# Editing a minibinder against a streptococcal NAD(P)H dehydrogenase

The target is an NAD(P)H dehydrogenase (quinone) from Streptococcus, and the binder is an 81-residue minibinder. All structures and binding outcomes here come from computation, and none has been measured.

Target sequence: MIYLVNASPNRNGNSFKLGHFFLRDRDYEALQLVDYHIEQYGQSAENDQFFQVYEQLSQADVLVFTSPIYWWSFSGLLKTLLDRVADVHEPQAVLKGKKVFFLLQGSQPSKEIEMLDYVMSRFCQNCGLEYEGLAVTNHKLKEIEGWELAALQEKLDKVLSESQK

Starting binder sequence: GPSRFPLSPPLRAVMEDPEVSDDASDEELERRLRQVAEALEELAEAEEEALFSSDFPELDRRFNDVESVFLDILYERYRRR

A model of the two together, with the target as the first chain:
């Protein structure tokens, strides 16, 4: 089961389109974070939907996170989701072994890419998730065919082929 | 009327025809892809120069609109292979 977890406030925006292109002809479930009410850590209330979203993540074998770059970071929607995992007792019991792909969309990719790659890798390590890496819309570097997206798509293909027996 | 950010030929071409046809030839898609990529680079440079100015929101909107066309072309090209 592949989940495309879109952390853009624009449900059909460029972050979603990047994820859709990354997945090519693969079947996936779309999880639009903007459709859920997720309170910040320490502020949850009765109508909070974090655990409803977490249950959907638990069903995935492969998680593809997509986010715009806002203020040199991933979106507040994504940050809030990750922070709220602190409310989960033993997240490895559910998340261990799931594959994670991270896609960023932005006009000015720069040094934040290394920082966000590190942040996601450490989050995955702590949760027992298997981080496969990051790609970004990299039209600025003019190496579209040779950029990280194609390399990351190859990792996706390997992960999915290993699950077929 | 006059625009503070006049349209270069690549940017004008994309903004005047933002749709990606499912019956365009492969050669037309590749030409459009190069044109759109050039427009994105131009907008990214203009956006960087306009950082913290009142021009940034409009340039960013244009960048995202052109990037939408870019991603549509990439997907259509993949779909045909």
């Amino acid at each position: 089961m592949i989940y495309l977890v879109n952390a853009s406030p624009n449900r059909n925006g460029n972050s979603f389109k990047l994820g859709h292109f990354f997945l090519r002809d693969r079947d996936y479930e779309a999880l639009q974070l903007v459709d859920y009410h997720i309170e910040q850590y320490g502020q949850s209330a009765e109508n909070d939907q974090f655990f409803q979203v977490y249950e959907q993540l638990s069903q995935a074998d492969v998680l593809v996170f997509t986010s715009p770059i806002y203020w040199w970071s991933f979106s507040g929607l994504l940050k809030t989701l990750l922070d709220r995992v602190a409310d989960v007792h033993e997240p490895q019991a559910v998340l261990k072994g799931k594959k994670v792909f991270f896609l960023l969309q932005g006009s000015q990719p720069s040094k934040e890419i290394e920082m966000l790659d590190y942040v996601m890798s450490r989050f995955c390590q702590n949760c027992g998730l298997e981080y496969e890496g990051l790609a970004v819309t990299n039209h600025k570097l003019k190496e579209i065919e040779g950029w990280e997206l194609a390399a990351l798509q190859e990792k996706l293909d390997k992960v999915l082929s290993e699950s077929q027996k | 009327g006059p625009s503070r950010f006049p349209l270069s030929p690549p940017l004008r071409a994309v903004m005047e025809d933002p749709e990606v046809s499912d019956d365009a030839s492969d050669e037309e898609l590749e030409r459009r892809l190069r044109q759109v990529a050039e427009a994105l680079e131009e907008l990214a440079e203009a956006e960087e120069e306009a950082l913290f100015s009142s021009d940034f929101p409009e340039l960013d909107r244009r960048f995202n609109d052109v990037e939408s066309v870019f991603l549509d072309i990439l997907y259509e090209r993949y779909r045909r292979r």

The site includes a helical stretch of the target bearing N14, K17, H20 and F21, strand residue Q105, and loop residues such as R24, G106, S107, Q108 and H139. The binder's helix 3 makes most of the starting contacts, with helix 2 alongside. Each round makes several replacements in the parent, the best design so far, and is judged against it.

## Round 1: E41D/F63Y/Y75D

Binder E41 grazes target K140, F63 rests against G106, S107 and H139, and Y75 lies against H20 and F21, hydrogen-bonding to H20. E41D/F63Y/Y75D is predicted to disfavor binding to the target. The variant cannot be placed reliably, so its contacts are unknown. Trading the ring at 75 for a short acid may cost packing, but no replacement is isolated. The parent stays.

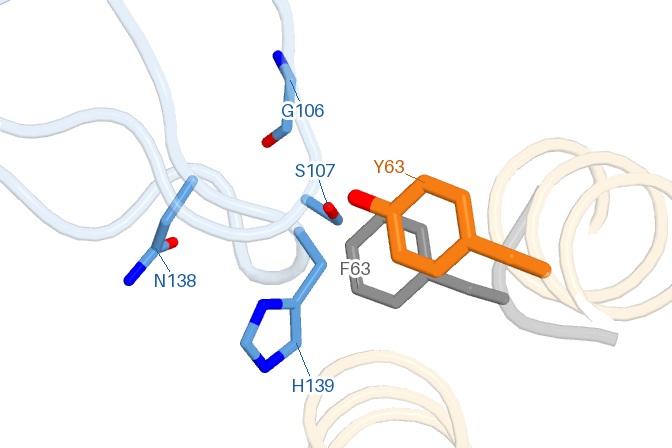
F63Y near target G106, S107 and H139, with the old side chain gray, the new one orange and target residues blue. These views use one predicted model apiece and draw its polar contacts as dashes; some don't hold up in repeat predictions, and the text doesn't count them.

## Round 2: S3G/L74A/Y75E

Binder S3 is a loop residue without lasting target contact, L74 leans on target F21, and Y75 meets H20 and F21. All told, the S3G/L74A/Y75E variant is predicted to bind about as well as the parent. G3 makes no stable contact, A74 still reaches F21, and E75 only brushes H20 and F21. Neither large side chain seems essential here. The replacements are not kept.

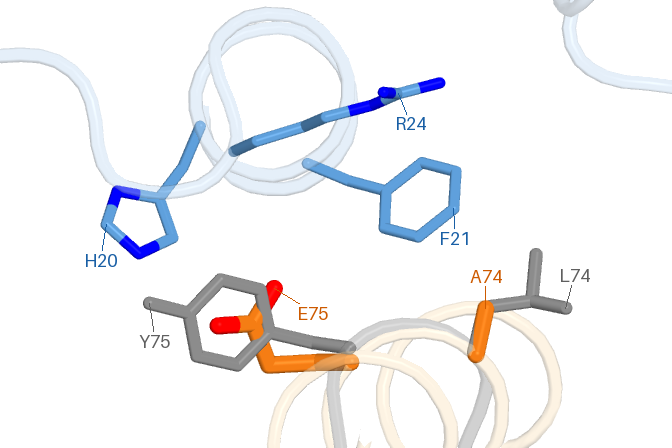
L74A and Y75E beside target H20, F21 and R24.

## Round 3: E47D/D72F/L74V

Binder E47 skims target S107, D72 forms a salt bridge with K17, and L74 touches F21. With E47D/D72F/L74V introduced, predicted affinity falls sharply, and no dependable complex emerges. Phenylalanine cannot pair with lysine's charge, a plausible cause, although the other replacements may contribute. The parent stands.

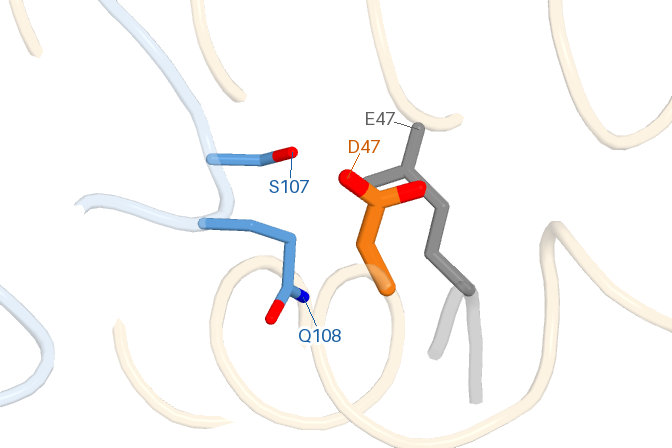
E47D, laid onto the parent's pose, near target S107 and Q108.

## Round 4: E41V/D60N/F63Y

Binder E41 lightly touches target K140, D60 has no steady partner, and F63 sits against G106, S107 and H139. The E41V/D60N/F63Y substitution enhances predicted affinity. V41 grazes H139, N60 gains a hydrogen bond to S107, and Y63 rests against S107. That bond and the removal of two negative charges may help, though the credit cannot be divided. F63Y, also present in round 1, is evidently tolerated in this combination. This variant becomes the parent.

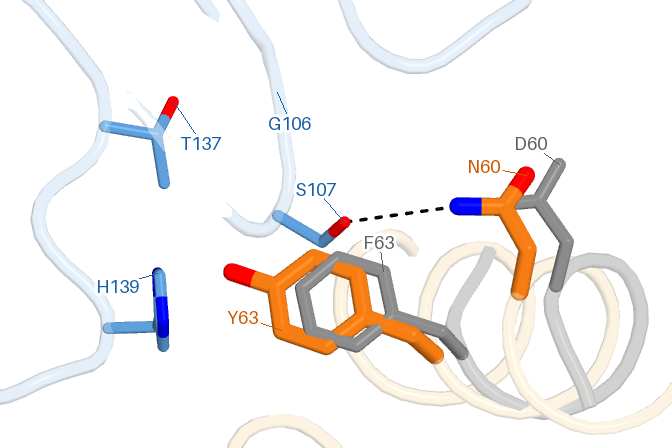
F63Y and D60N with target G106, S107, T137 and H139.

## Round 5: L40W/Y78W

Binder L40 just reaches target H139, while Y78 lies against R24 and D25 and hydrogen-bonds to D25. Were the binder to take on L40W/Y78W, the predicted result would be a loss of binding. W40 contacts N138 and H139, and W78 still meets R24 and D25 but without the hydrogen bond. Extra aromatic surface may be poor compensation for a polar bond at this charged patch. Both replacements are dropped.

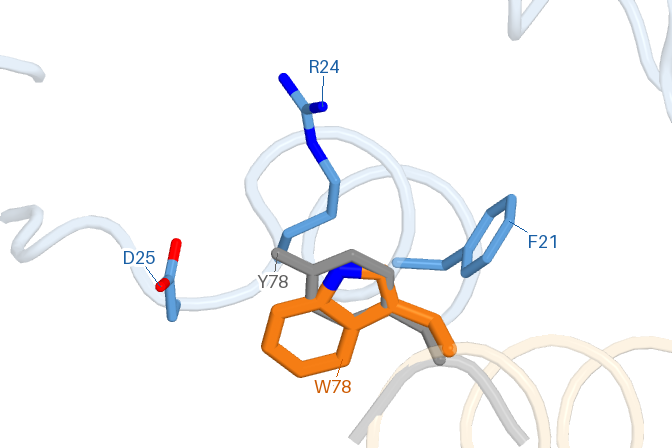
Y78W beside target F21, R24 and D25.

## Round 6: L71A/Y75F

Binder L71 nestles against target N14, K17 and L18, and Y75 against H20. Scoring L71A/Y75F suggests much poorer binding, with no trustworthy pose. Alanine probably leaves a gap where leucine covers the target helix, though the lost hydroxyl at 75 is not tested separately. The parent is unchanged.

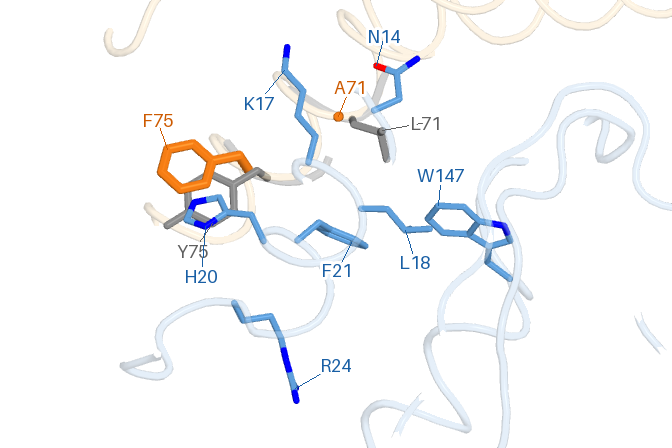
L71A and Y75F, laid onto the parent's pose, with target N14, K17, L18, H20 and F21.

## Round 7: A37F/Y63L/N64Q/S68Y

Binder A37 has no regular contact, and Y63 touches target S107. N64 and S68 both make backbone hydrogen bonds with N14, and their other hydrogen bonds go to Q105 and K17, respectively. A37F/Y63L/N64Q/S68Y is predicted to strongly disfavor binding. The pose is unresolved. Larger side chains at 64 and 68 could disturb this close polar fit, but four simultaneous changes obscure the cause. None is kept.

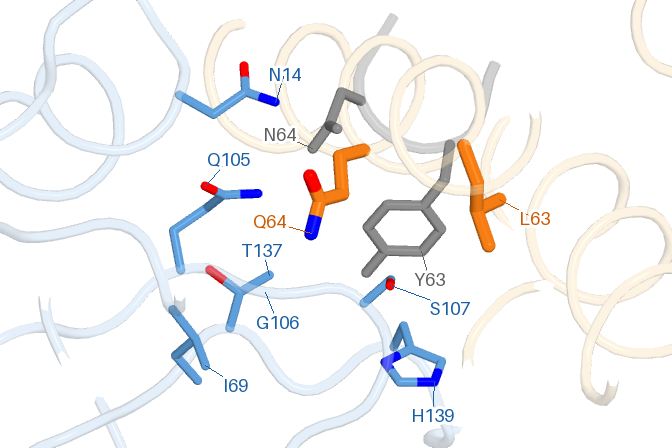
Y63L and N64Q, laid onto the parent's pose, near target N14, Q105, S107 and H139.

## Round 8: N60H/S68Y

Binder N60 hydrogen-bonds to target S107, and S68 to N14 and K17. All told, the N60H/S68Y variant is expected to bind far more weakly, and it has no reliable placement. S68Y is shared with round 7, suggesting that a ring is too bulky so near the target helix, although N60H may also hurt. The parent stays.

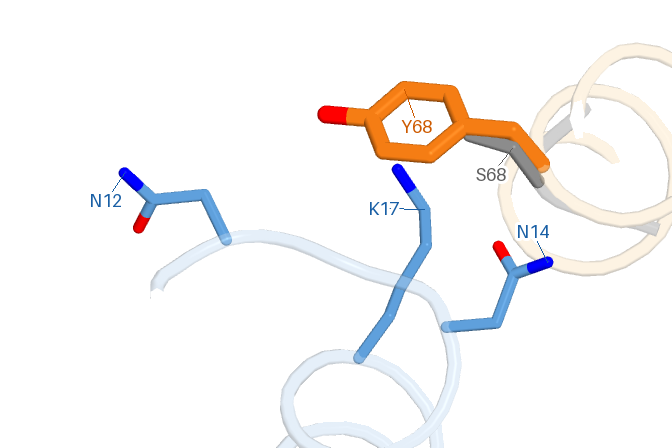
S68Y beside target N12, N14 and K17.

## Round 9: L33H/E67H

Binder L33 makes no lasting contact, whereas E67 hydrogen-bonds to target N14 and Q105 and also touches T137. With L33H/E67H introduced, computed affinity falls, and the binding geometry is uncertain. A rigid ring may fit poorly at 67, or histidine at 33 may unsettle the binder's own fold. The variant is set aside.

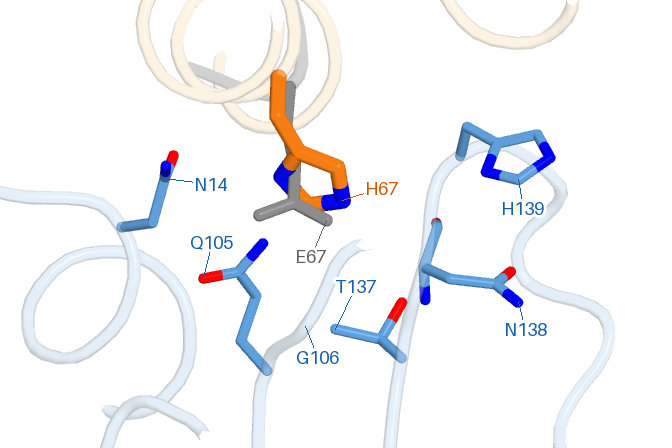
E67H near target N14, Q105, T137 and H139.

## Round 10: E67T/S68H/Y75H

Binder E67 and S68 share target N14 as a partner and also bond to Q105 and K17, respectively, while Y75 touches H20. The E67T/S68H/Y75H substitution greatly reduces predicted affinity. No credible pose is found. Position 68 again receives a ring, and short, branched threonine may underfill the space at 67, so either could be responsible. The parent carries on.

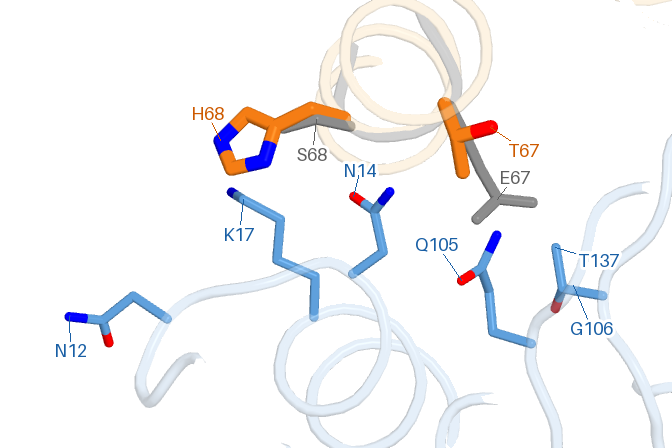
E67T and S68H with target N14, K17, Q105 and T137.

## Round 11: E67N/S68H/L74W/Y78E

Binder E67 and S68 engage the target around N14, L74 rests on F21, and Y78 meets R24 and bonds to D25. Were the binder to take on E67N/S68H/L74W/Y78E, the model would expect a large loss of binding. The complex is left undefined. Besides possible crowding at 68, E78 would put an acid near target D25, which could repel it. All four replacements are discarded.

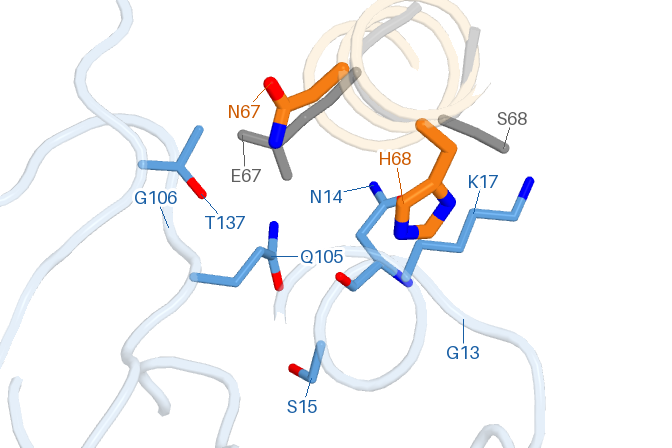
E67N and S68H, laid onto the parent's pose, near target N14, K17 and Q105.

## Round 12: L40I/N60Q/E67Q

Binder L40 brushes target H139, N60 bonds to S107, and E67 bonds to N14 and Q105. Scoring L40I/N60Q/E67Q suggests poorer binding. I40 sits against H139, but Q60 loses S107. Q67 still touches N14 and now hydrogen-bonds to T137 instead of its former partners. These conservative changes rearrange the polar contacts, which may explain the loss without showing which bond matters. The parent stands.

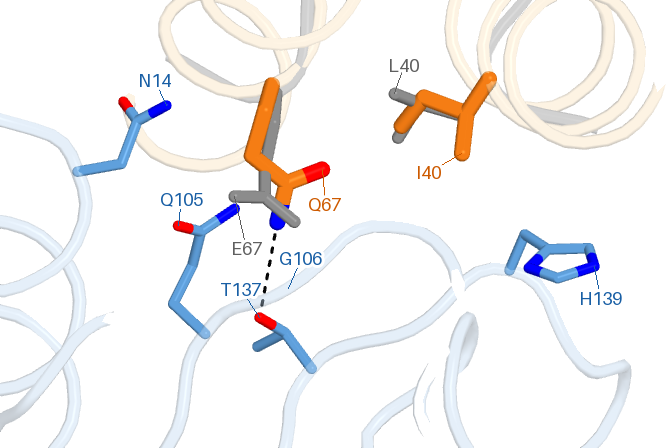
E67Q and L40I with target N14, Q105, T137 and H139.

## Round 13: L33I/A37I/L71F/Y75K

Binder L33 and A37 lack steady partners, L71 covers target N14, K17 and L18, and Y75 touches H20. L33I/A37I/L71F/Y75K is predicted to disfavor binding, and the pose is unreliable. Together with round 6, this hints that leucine's size suits position 71, although both rounds also alter 75. The replacements are not carried forward.

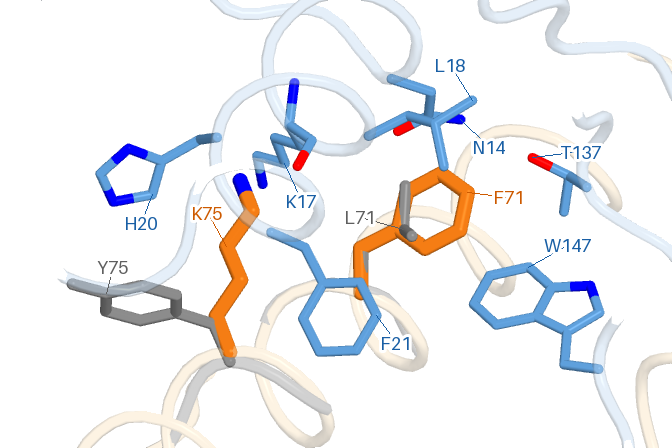
L71F and Y75K, laid onto the parent's pose, with target N14, K17, L18, H20 and F21.

## Round 14: L33F/E67K/D72E

Binder L33 has no consistent contact, E67 bonds to target N14 and Q105, and D72 pairs with K17. All told, the L33F/E67K/D72E variant is predicted to bind much more weakly. Its placement is unresolved. Lysine at 67 brings positive charge toward a site already holding K17, and the longer acid at 72 may misalign the salt bridge. The parent remains.

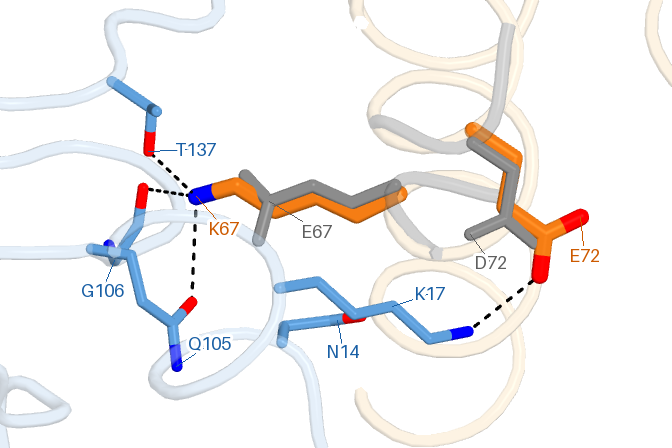
E67K and D72E near target N14, K17 and Q105.

## Round 15: L33S/E47D/N64T

Binder L33 has no stable target partner, E47 hydrogen-bonds to target S107 in this parent, and N64 bonds to N14 and Q105. With L33S/E47D/N64T introduced, modelled affinity falls, and no firm pose results. The shorter side chains at 47 and 64 may fail to reach their partners. The variant is dropped.

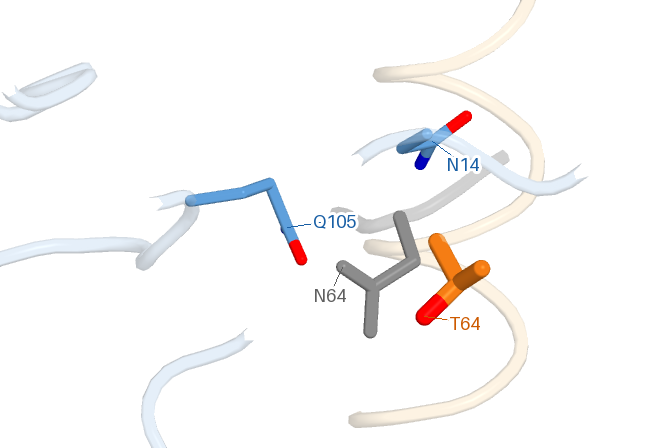
N64T beside target N14 and Q105.

## Round 16: D23E/Y75E

Binder D23 lies in a loop without steady target contact, and Y75 leans on target H20. The D23E/Y75E substitution enhances predicted affinity. E23 still has no partner, and E75 only skims H20 and F21, so the contacts do not explain the gain. Nearby target K17 and R24 might favor an acid, but Y75E was part of a neutral result in round 2. This variant becomes the parent.

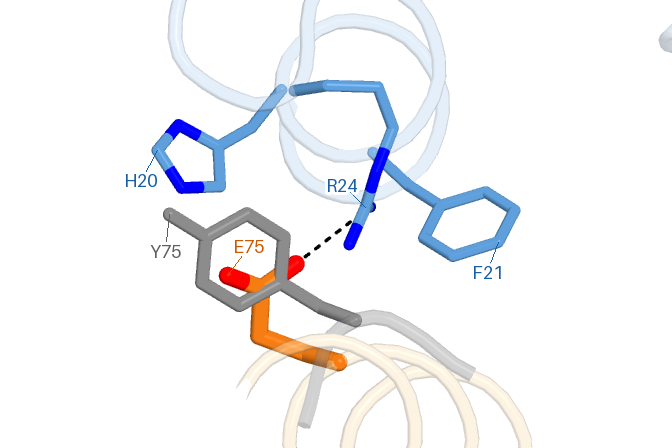
Y75E with target H20, F21 and R24.

## Round 17: P57F/E67L/F70Q/Y78R

Binder P57 has no steady contact, and E67 now bonds to target N14, Q105 and H139. F70 lies against H139, I144 and W147, while Y78 touches R24 and bonds to D25. Were the binder to take on P57F/E67L/F70Q/Y78R, the predicted result would be an improvement in binding.

F57 reaches target W71, and L67 fits against N14 and Q105 without hydrogen bonds. Q70 bonds to H139 while touching W147, and R78 forms a salt bridge with D25 and lies along F21 and R24. Binder A37 and E38 also gain contact with target K142, and V41 with L141. The new aromatic contact and charge pair may both help, and leucine may fill its space without the cost of burying a charge. No replacement is isolated, and all four are kept.

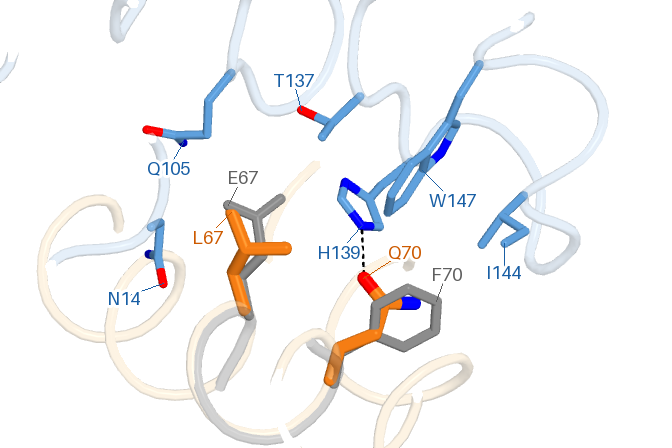
E67L and F70Q with target N14, Q105, H139, I144 and W147.

## The resulting design

The round 17 variant is the best overall, with a confidently modelled interface and far better predicted binding than the start. It carries D23E/E41V/P57F/D60N/F63Y/E67L/F70Q/Y75E/Y78R.

Final binder sequence: GPSRFPLSPPLRAVMEDPEVSDEASDEELERRLRQVAEALVELAEAEEEALFSSDFFELNRRYNDVLSVQLDILEERRRRR

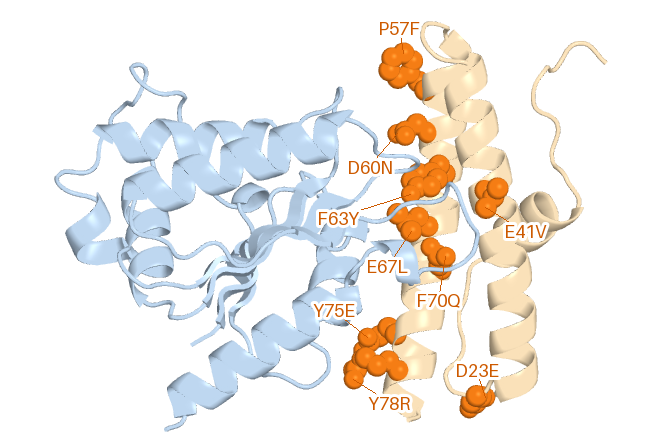
The whole final complex, with the target pale blue, the binder pale orange and side chains that differ from the start as orange spheres.

## What the predictions favor

Binder helix 3 carries most of the interface, though the grouped replacements make each individual preference an inference. Around target N14, K17 and Q105, the predictions favor asparagine at binder 64, a small serine at 68, leucine at 71 and aspartate at 72 for the salt bridge. Position 67 accommodates glutamate or, in the best design, leucine, so its hydrogen bonds appear dispensable in that setting.

Further along, binder L74 covers target F21, I144 and W147, E75 hydrogen-bonds to H20, and R78 pairs with D25. Toward the target loops, the favored design offers an aromatic ring at 57 for W71, tyrosine at 63 for the G106 backbone and H139, and glutamine at 70 for H139. N60 is retained, but its bond to S107 does not persist. From helix 2, binder L40, V41 and A44 supply nonpolar contact around target H139, L141 and K142, while E47 bonds to S107.

The clearest thing to avoid is a ring at binder 68, which accompanies a large predicted loss every time it appears. The predictions also caution against resizing 64 or 71, shortening E47, replacing D72, or leaving 78 unable to bond with target D25.